Q: The target is the SCP domain-containing protein from Kribbella, and the binder is a 73-residue minibinder whose starting design serves as the first baseline.
Target sequence: MTSTEKQLFDLIDNARVDNGCARLKQDPSLTGGARSTASDRAASGQNLNSGTGAGGNKMTAQQAYNRLMKNAQSTVLNCGLTTLGVGFDSKQTCTLLIICTDRNAWVAKFS
Starting design: NHLSPPARNLAEAKRQIKEENKMKLKEIIAFGKKTIDLMKDIKKNGGTKESLMLLLAMILHLRDMIRDYLQNA

This is the structural model for those sequences.
Amino acid sequence: MTSTEKQLFDLIDNARVDNGCARLKQDPSLTGGARSTASDRAASGQNLNSGTGAGGNKMTAQQAYNRLMKNAQSTVLNCGLTTLGVGFDSKQTCTLLIICTDRNAWVAKFS
Amino acid sequence: NHLSPPARNLAEAKRQIKEENKMKLKEIIAFGKKTIDLMKDIKKNGGTKESLMLLLAMILHLRDMIRDYLQNA
Repeated sequence: MTSTEKQLFDLIDNARVDNGCARLKQDPSLTGGARSTASDRAASGQNLNSGTGAGGNKMTAQQAYNRLMKNAQSTVLNCGLTTLGVGFDSKQTCTLLIICTDRNAWVAKFS
Repeated sequence: NHLSPPARNLAEAKRQIKEENKMKLKEIIAFGKKTIDLMKDIKKNGGTKESLMLLLAMILHLRDMIRDYLQNA
């Protein structure tokens, strides 16, 4: 897991511990799937907030976490889930090659 | 305050998202003002290929900023 992905992983894990859950184990298979989904979403700009995902222009790990807590709290705080993979990708999007931003996609996969 | 502590519950998440959205809207309005300033300059001094291309880029970027805001509102 990258240092960027770890930021969201730790936010989720710490929130779960505060909710009385055991710490999550990182799962390489879930991480691979999450990264693939994040890459597709960053590239297409579609489904950025679907499932346990969050995305937008220059979205930080904390912003992604807040969106997951709003939209997917029952999954994020489900102590019955024990493993997590976080994927992140970013695509620079430029209008007429003049004005640019970064489209960020964050995906969390639990098991 | 973009560095608030992580939200612990739904109510805290909603409050932080509301503040994030307020800041994004402020950015949209500020960029819109810059776009209007360019239009005023073109009106006063005439347009060039370069200034009209920049105006188009700013309009398209403003559309993207609004779309991003609405997707996450």
Every structure and binding effect discussed here is inferred by computation, not observed in an experiment. Would the mutation His61Lys disrupt predicted binding to the target?

A: Yes, binding is predicted to be badly disrupted. His61 sits on the binder's helix 2, where it lies against the target's Ile99 and Thr101. The Lys61 mutant can't be placed on the target with any confidence, so its new contacts can't be read. A likely reason is that lysine's charge suits a site beside an isoleucine poorly. The baseline stays as it was.

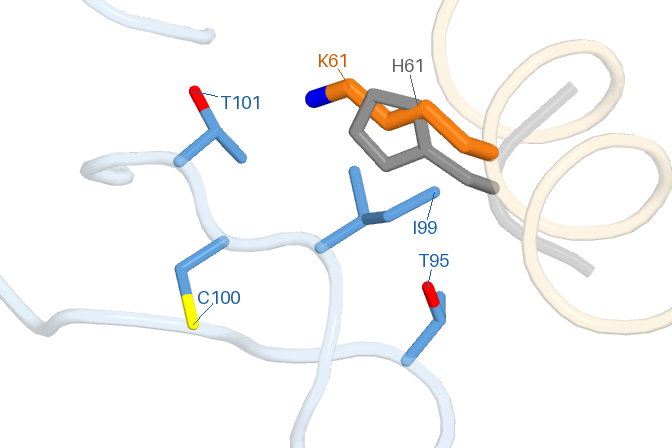
Close-up of His61Lys, with the old side chain in gray, the new one in orange and the target's Thr95, Ile99, Cys100 and Thr101 in blue. Only one of the repeated predictions is pictured each time, with dashes for its possible hydrogen bonds; the text counts only contacts that most of the models share.

Q: Evaluate how Met53Lys, also on helix 2, affects this binder compared with the baseline.

A: It probably matches the baseline. Met53 is at the edge of the interface, only just within reach of the target's Leu96 and Ile98, and Lys53 is modelled in the same marginal position. With so little contact at stake, even a change from nonpolar to charged probably costs little here. The mutation is not carried forward.

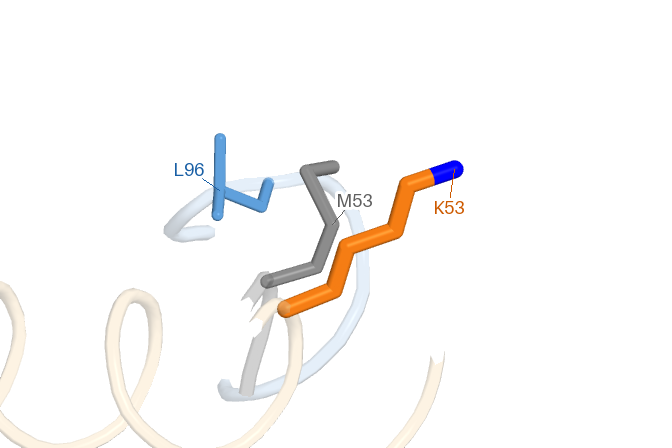
Close-up of Met53Lys beside the target's Leu96.

Q: Tell me whether Ala57Asn + Asp68Asn, two mutations on helix 2, affects how the binder is predicted to bind the target.

A: It seems to: predicted binding weakens greatly. Ala57 lies against the target's Leu96, Ile98 and Ile99, and its backbone hydrogen-bonds to Thr95. Asn57 keeps the three neighbors but loses that hydrogen bond. At 68, the side chain still hydrogen-bonds to the backbone of the target's Asn57 but no longer touches Gly56. Farther away, the binder's Glu20 loses its salt bridge with Arg67, Met58 leaves Ile99 and His61 leaves Thr101. Asparagine may be too large or too polar for position 57, but the two mutations came together, so the blame can't be divided. The baseline is unchanged.

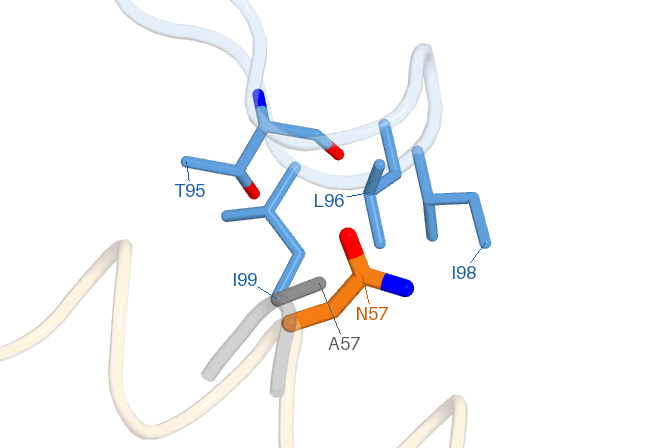
Close-up of Ala57Asn with the target's Thr95, Leu96, Ile98 and Ile99.

Q: What does Lys24Arg, on helix 1, do to predicted affinity for the target?

A: It leaves it about unchanged. Lys24 has no lasting contact with the target. Arg24 comes near the target's Arg67, a residue of like charge, and the backbone hydrogen bond from the binder's Gln71 to Asn49 disappears. The swap keeps the positive charge, which probably explains why so little changes. Lys24 stays in the baseline.

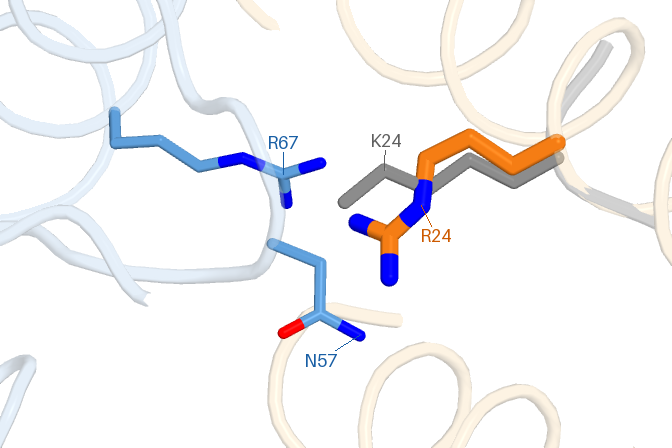
Close-up of Lys24Arg with the target's Asn57 and Arg67.

Q: Would Ala57Met, a single mutation at a helix 2 position already seen, disrupt predicted binding?

A: Yes, binding is predicted to be weaker. Met57 still lies against the target's Leu96, Ile98 and Ile99, but the backbone hydrogen bond to Thr95 is lost, as it was in the double mutant with Asn57. Met58 and His61 also lose their contacts with Ile99 and Thr101, and Glu20 its hydrogen bond to Asn66. New contacts from the binder's Pro6 to Gln73 and Leu77, and from Asn9 to Met69, don't make up for this. Methionine is nonpolar, so size is the likelier problem: there seems to be room for little more than alanine. The mutant is set aside.

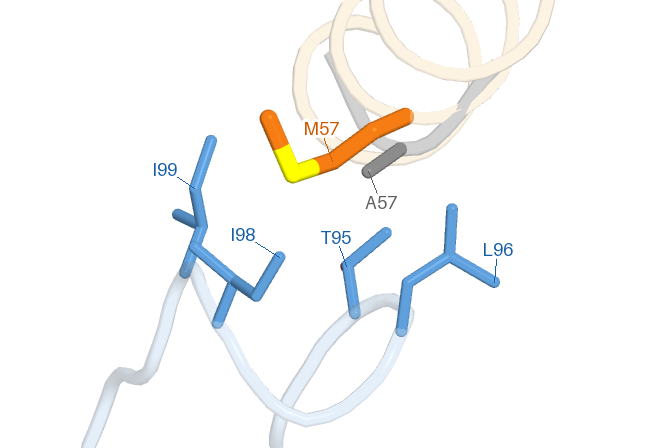
Close-up of Ala57Met with the target's Thr95, Leu96, Ile98 and Ile99.

Q: Evaluate Ile17Leu + Leu56Phe against the baseline, the first on helix 1 and the second on helix 2.

A: It probably performs about as well as the baseline. Leu17 keeps all of Ile17's neighbors on the target, Asn66, Arg67 and Lys70, and Phe56 still rests on Leu96. Elsewhere the changes are mixed: Pro5 now meets Asp18 and Ala13 meets Asn66, while Glu20 and Asn21 lose their polar links to Arg67, and Asp68 moves off Gly56. Both swaps trade one nonpolar side chain for another, which may be why the pair is tolerated. Neither is carried forward.

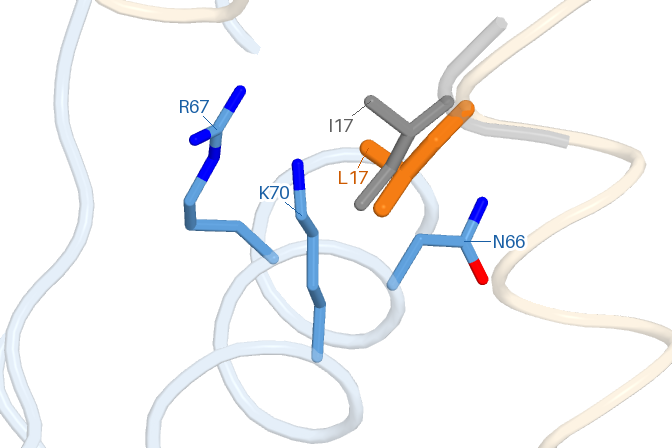
Close-up of Ile17Leu with the target's Asn66, Arg67 and Lys70.

Q: Tell me whether Leu3Met, in the loop before helix 1, affects how the binder is predicted to bind.

A: It doesn't appear to. Leu3 only grazes the target's Gln62, and Met3 has no lasting contact at all. Two contacts on helix 2 also vanish, Asp68 with Gly56 and the Gln71 backbone hydrogen bond to Asn49, without a visible penalty. Position 3 is probably too far out to matter much. The baseline keeps Leu3.

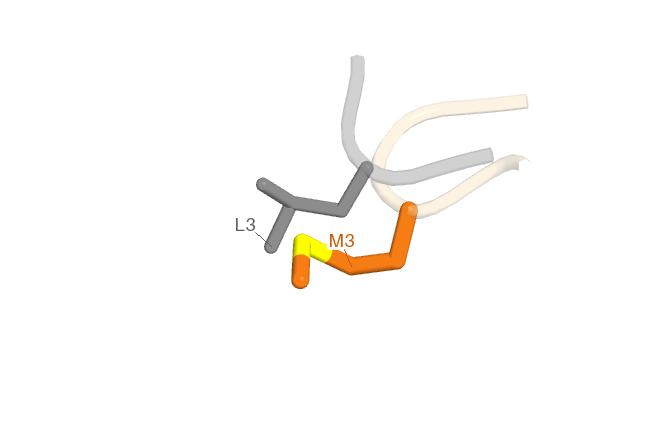
Close-up of Leu3Met, where no target residue is close enough to be drawn.

Q: What does Leu3Ser + Leu54Phe, pairing that loop position with one on helix 2, do to predicted affinity?

A: It leaves it about where it was. Ser3, like Met3, has no lasting contact with the target. Leu54 is at the margin near Ile98, and the larger Phe54 settles against that residue. The same two contacts of Asp68 and Gln71 are lost as with Met3. The extra nonpolar contact at 54 brings no visible gain, though a small effect from either mutation could be hidden by the other. The baseline stands.

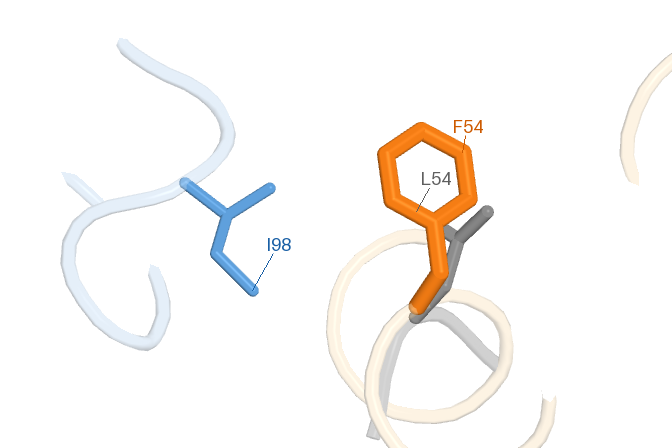
Close-up of Leu54Phe with the target's Ile98.

Q: Would Gln16Gly, on helix 1, disrupt predicted binding to the target?

A: No, it is predicted to enhance binding. That is surprising from the contacts at 16 alone: Gln16 hydrogen-bonds to the target's Gln62 and Asn66, while Gly16 has no side chain and just grazes Asn66. Glu20's hydrogen bond to Asn66 goes too, along with Asp68's contact with Gly56 and Gln71's backbone hydrogen bond to Asn49. In return, Pro6 gains a backbone hydrogen bond to Gln73 and a contact with Leu77, and Asn9 hydrogen-bonds to Asn19. Removing a bulky side chain may let the start of helix 1 sit better, but the contacts don't prove it. Gly16 joins the baseline.

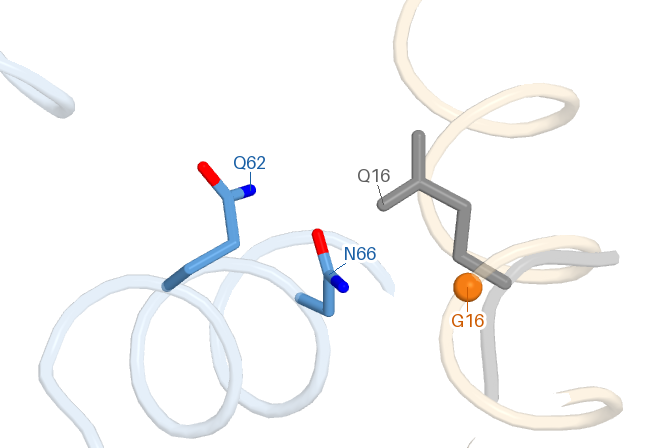
Close-up of Gln16Gly with the target's Gln62 and Asn66.

Q: Evaluate Pro6Glu + Asp68Glu, on helices 1 and 2, against the new baseline.

A: It probably matches it. Pro6 touches the target's Asn19 and Leu77 and makes a backbone hydrogen bond to Gln73. Glu6 keeps that bond, adds another from its backbone to Asn19, and rests on Gln73 and Leu77. Glu68, like Asp68, has a side chain that hydrogen-bonds to the backbone of Asn57, now also reached by Lys24. Against that, Asn21, Ala57 and Asp64 lose hydrogen bonds to Arg67, Thr95 and Asn57. Keeping the acid at 68 probably helps preserve its role. The pair is not adopted.

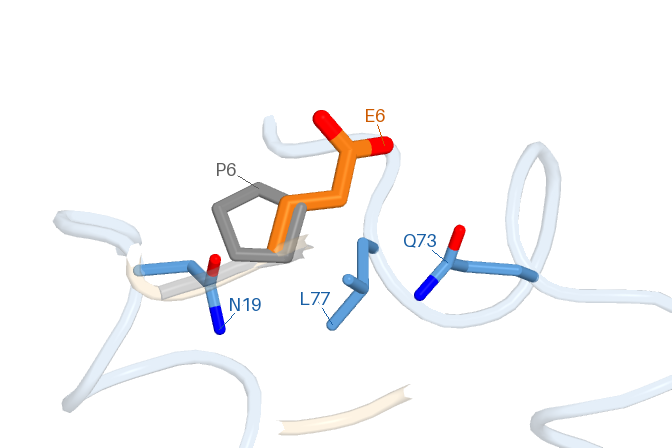
Close-up of Pro6Glu with the target's Asn19, Gln73 and Leu77.

Q: Tell me whether Pro6Met + Leu60Met, again one mutation on each helix, affects predicted binding.

A: It doesn't appear to. Met6 makes the same contacts as Glu6 did, with backbone hydrogen bonds to Asn19 and Gln73. Met60 rests on Thr95 and Leu96, exactly as Leu60 does. Methionine is nonpolar like leucine, which fits the lack of change at 60. The baseline stays put.

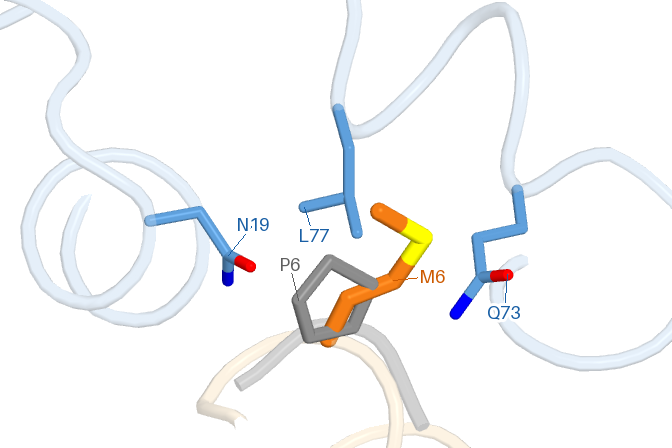
Close-up of Pro6Met with the target's Asn19, Gln73 and Leu77.

Q: What does Leu56Tyr, on helix 2, do to predicted affinity?

A: It lowers it. Tyr56 still lies against the target's Leu96, as Leu56 does, so the contacts alone don't explain the loss. Phenylalanine was tolerated here alongside Ile17Leu, so tyrosine's polar hydroxyl, rather than its ring, may be what fits badly beside a leucine. Leu56 is kept.

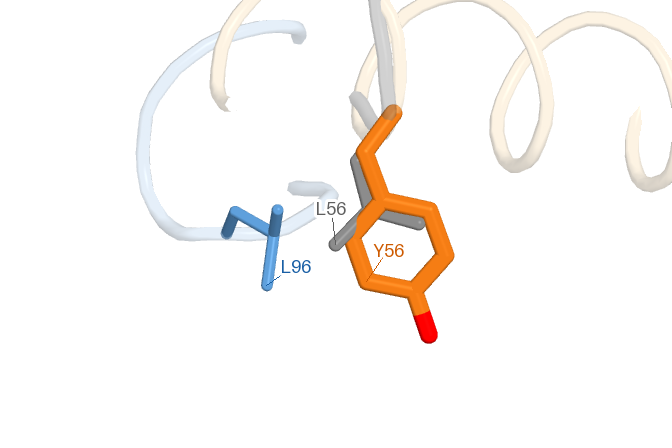
Close-up of Leu56Tyr with the target's Leu96.

Q: Would Phe31Leu, on helix 1, disrupt predicted binding?

A: Yes, binding is predicted to weaken. Phe31 has only a marginal contact with the target's Ile99, and Leu31 has none that lasts. The backbone hydrogen bond from Ala57 to Thr95 is lost as well. Leucine is smaller than phenylalanine and may leave a gap behind the interface. Phe31 remains in the baseline.

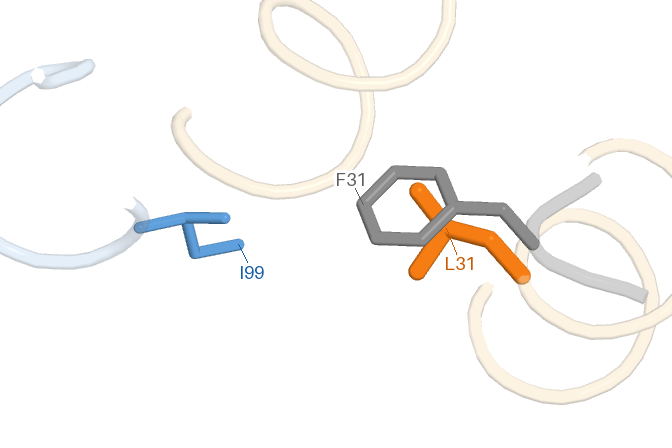
Close-up of Phe31Leu with the target's Ile99.

Q: Evaluate how Lys22Glu, on helix 1, compares with the baseline.

A: It probably outperforms it. Neither Lys22 nor Glu22 has a lasting contact with the target, so the contacts don't account for the gain. The mutation does reverse a charge, and a negative side chain may be better suited to a target surface that presents Arg67 and Lys70. Glu22 joins Gly16 in the baseline.

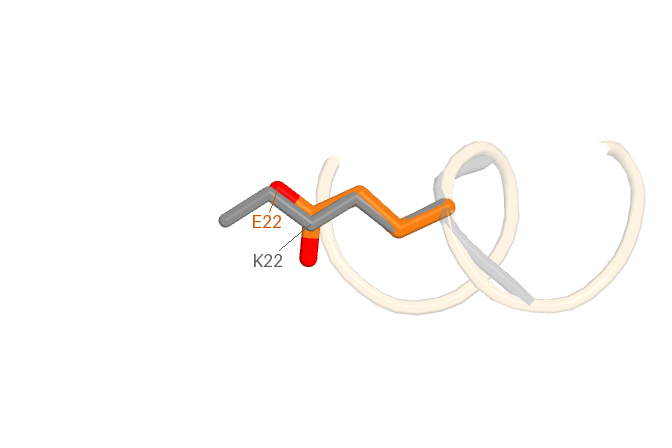
Close-up of Lys22Glu, where no target residue is close enough to be drawn.

Q: Tell me whether Ala11Val, on helix 1, affects how the binder is predicted to bind.

A: It doesn't appear to. Position 11 has no lasting contact with the target before or after the mutation. Valine is only a little larger and equally nonpolar, so a neutral result is unsurprising. Ala11 stays.

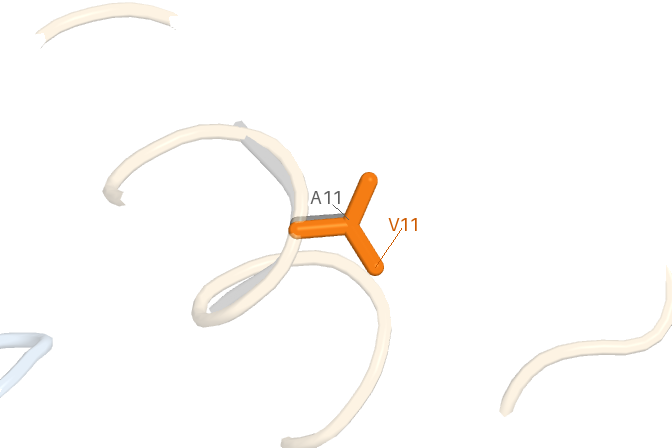
Close-up of Ala11Val, where no target residue is close enough to be drawn.

Q: What does Ala13His + Asp68Arg, on helices 1 and 2, do to predicted affinity?

A: It lowers it greatly. In the baseline, Ala13 nestles against the target's Asn66 and Met69, and Asp68's side chain hydrogen-bonds to the backbone of Asn57. The mutant has no trustworthy placement, so neither His13 nor Arg68 can be assigned contacts. Added bulk at 13 and reversed charge at 68 are both plausible causes, and nothing here separates them. The baseline is retained.

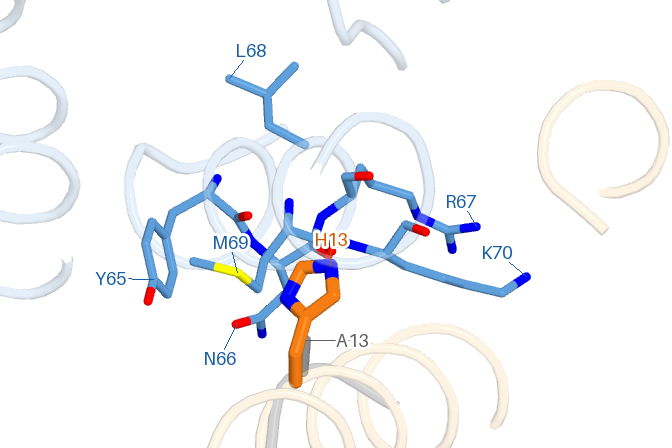
Close-up of Ala13His, laid onto the earlier design's pose, with the target's Tyr65, Asn66, Arg67, Leu68, Met69 and Lys70.

Q: Would Met23Glu + Ala73Gln, on helix 1 and in the loop at the binder's end, disrupt predicted binding?

A: No, the pair is predicted to enhance it. Position 23 has no lasting contact with the target either way, and position 73 only grazes Arg67 before and after. The contacts therefore don't explain the gain, and the two mutations can't be credited separately. Both swaps introduce more polar side chains, which may suit positions at or beyond the interface's edge. Both are carried forward.

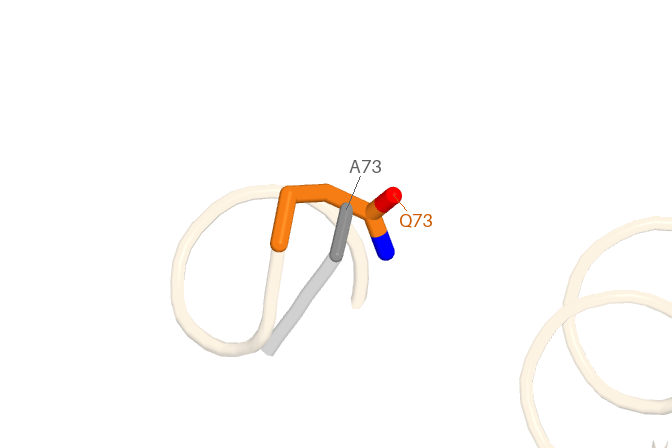
Close-up of Ala73Gln, where no target residue is close enough to be drawn.

Q: Which design is best overall, and what is its sequence?

A: It is the last baseline, which carries Gln16Gly, Lys22Glu, Met23Glu and Ala73Gln and is predicted to bind far better than the starting design.
Final design: NHLSPPARNLAEAKRGIKEENEEKLKEIIAFGKKTIDLMKDIKKNGGTKESLMLLLAMILHLRDMIRDYLQNQ

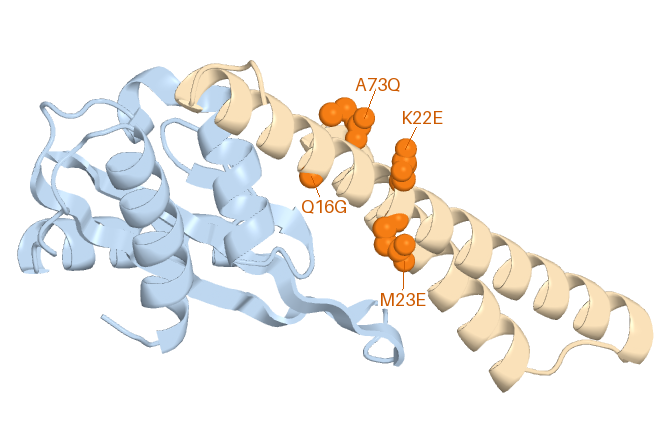
The whole final complex, with the target in pale blue, the binder in pale orange and the side chains that differ from the start as orange spheres.

Q: What does this target want from a binder?

A: The predictions favor two helices with different jobs. On helix 2, Leu56, Ala57, Met58, Leu60 and His61 cover the target's Thr95, Leu96, Ile98, Ile99 and Thr101. Position 56 favors a purely nonpolar side chain, 57 a small one, and 61 something other than lysine. Phe31, behind them on helix 1, is best left large and aromatic.

Farther along helix 2, polar side chains take over: Asp64, Asp68, Gln71 and Asn72 hydrogen-bond around Asn49, Gly55 and Asn57. An acid looks safest at 68, since glutamate was tolerated, while asparagine and arginine appeared only in pairs that did far worse.

On helix 1, Ile17 offers nonpolar contact, and leucine seems acceptable there. Glu20 and Asn21 pair with Arg67, though losing those links was not always costly. Ala13 is probably best kept small, a lesson clouded by its partner mutation. Position 6 tolerates varied side chains, perhaps because its backbone makes the hydrogen bonds.

Glycine is favored at 16, and glutamate at 22, despite no contact that explains either gain. Glutamate at 23 and glutamine at 73 are favored only as a pair. The main things to avoid are bulk at 57, lysine at 61 and tyrosine at 56.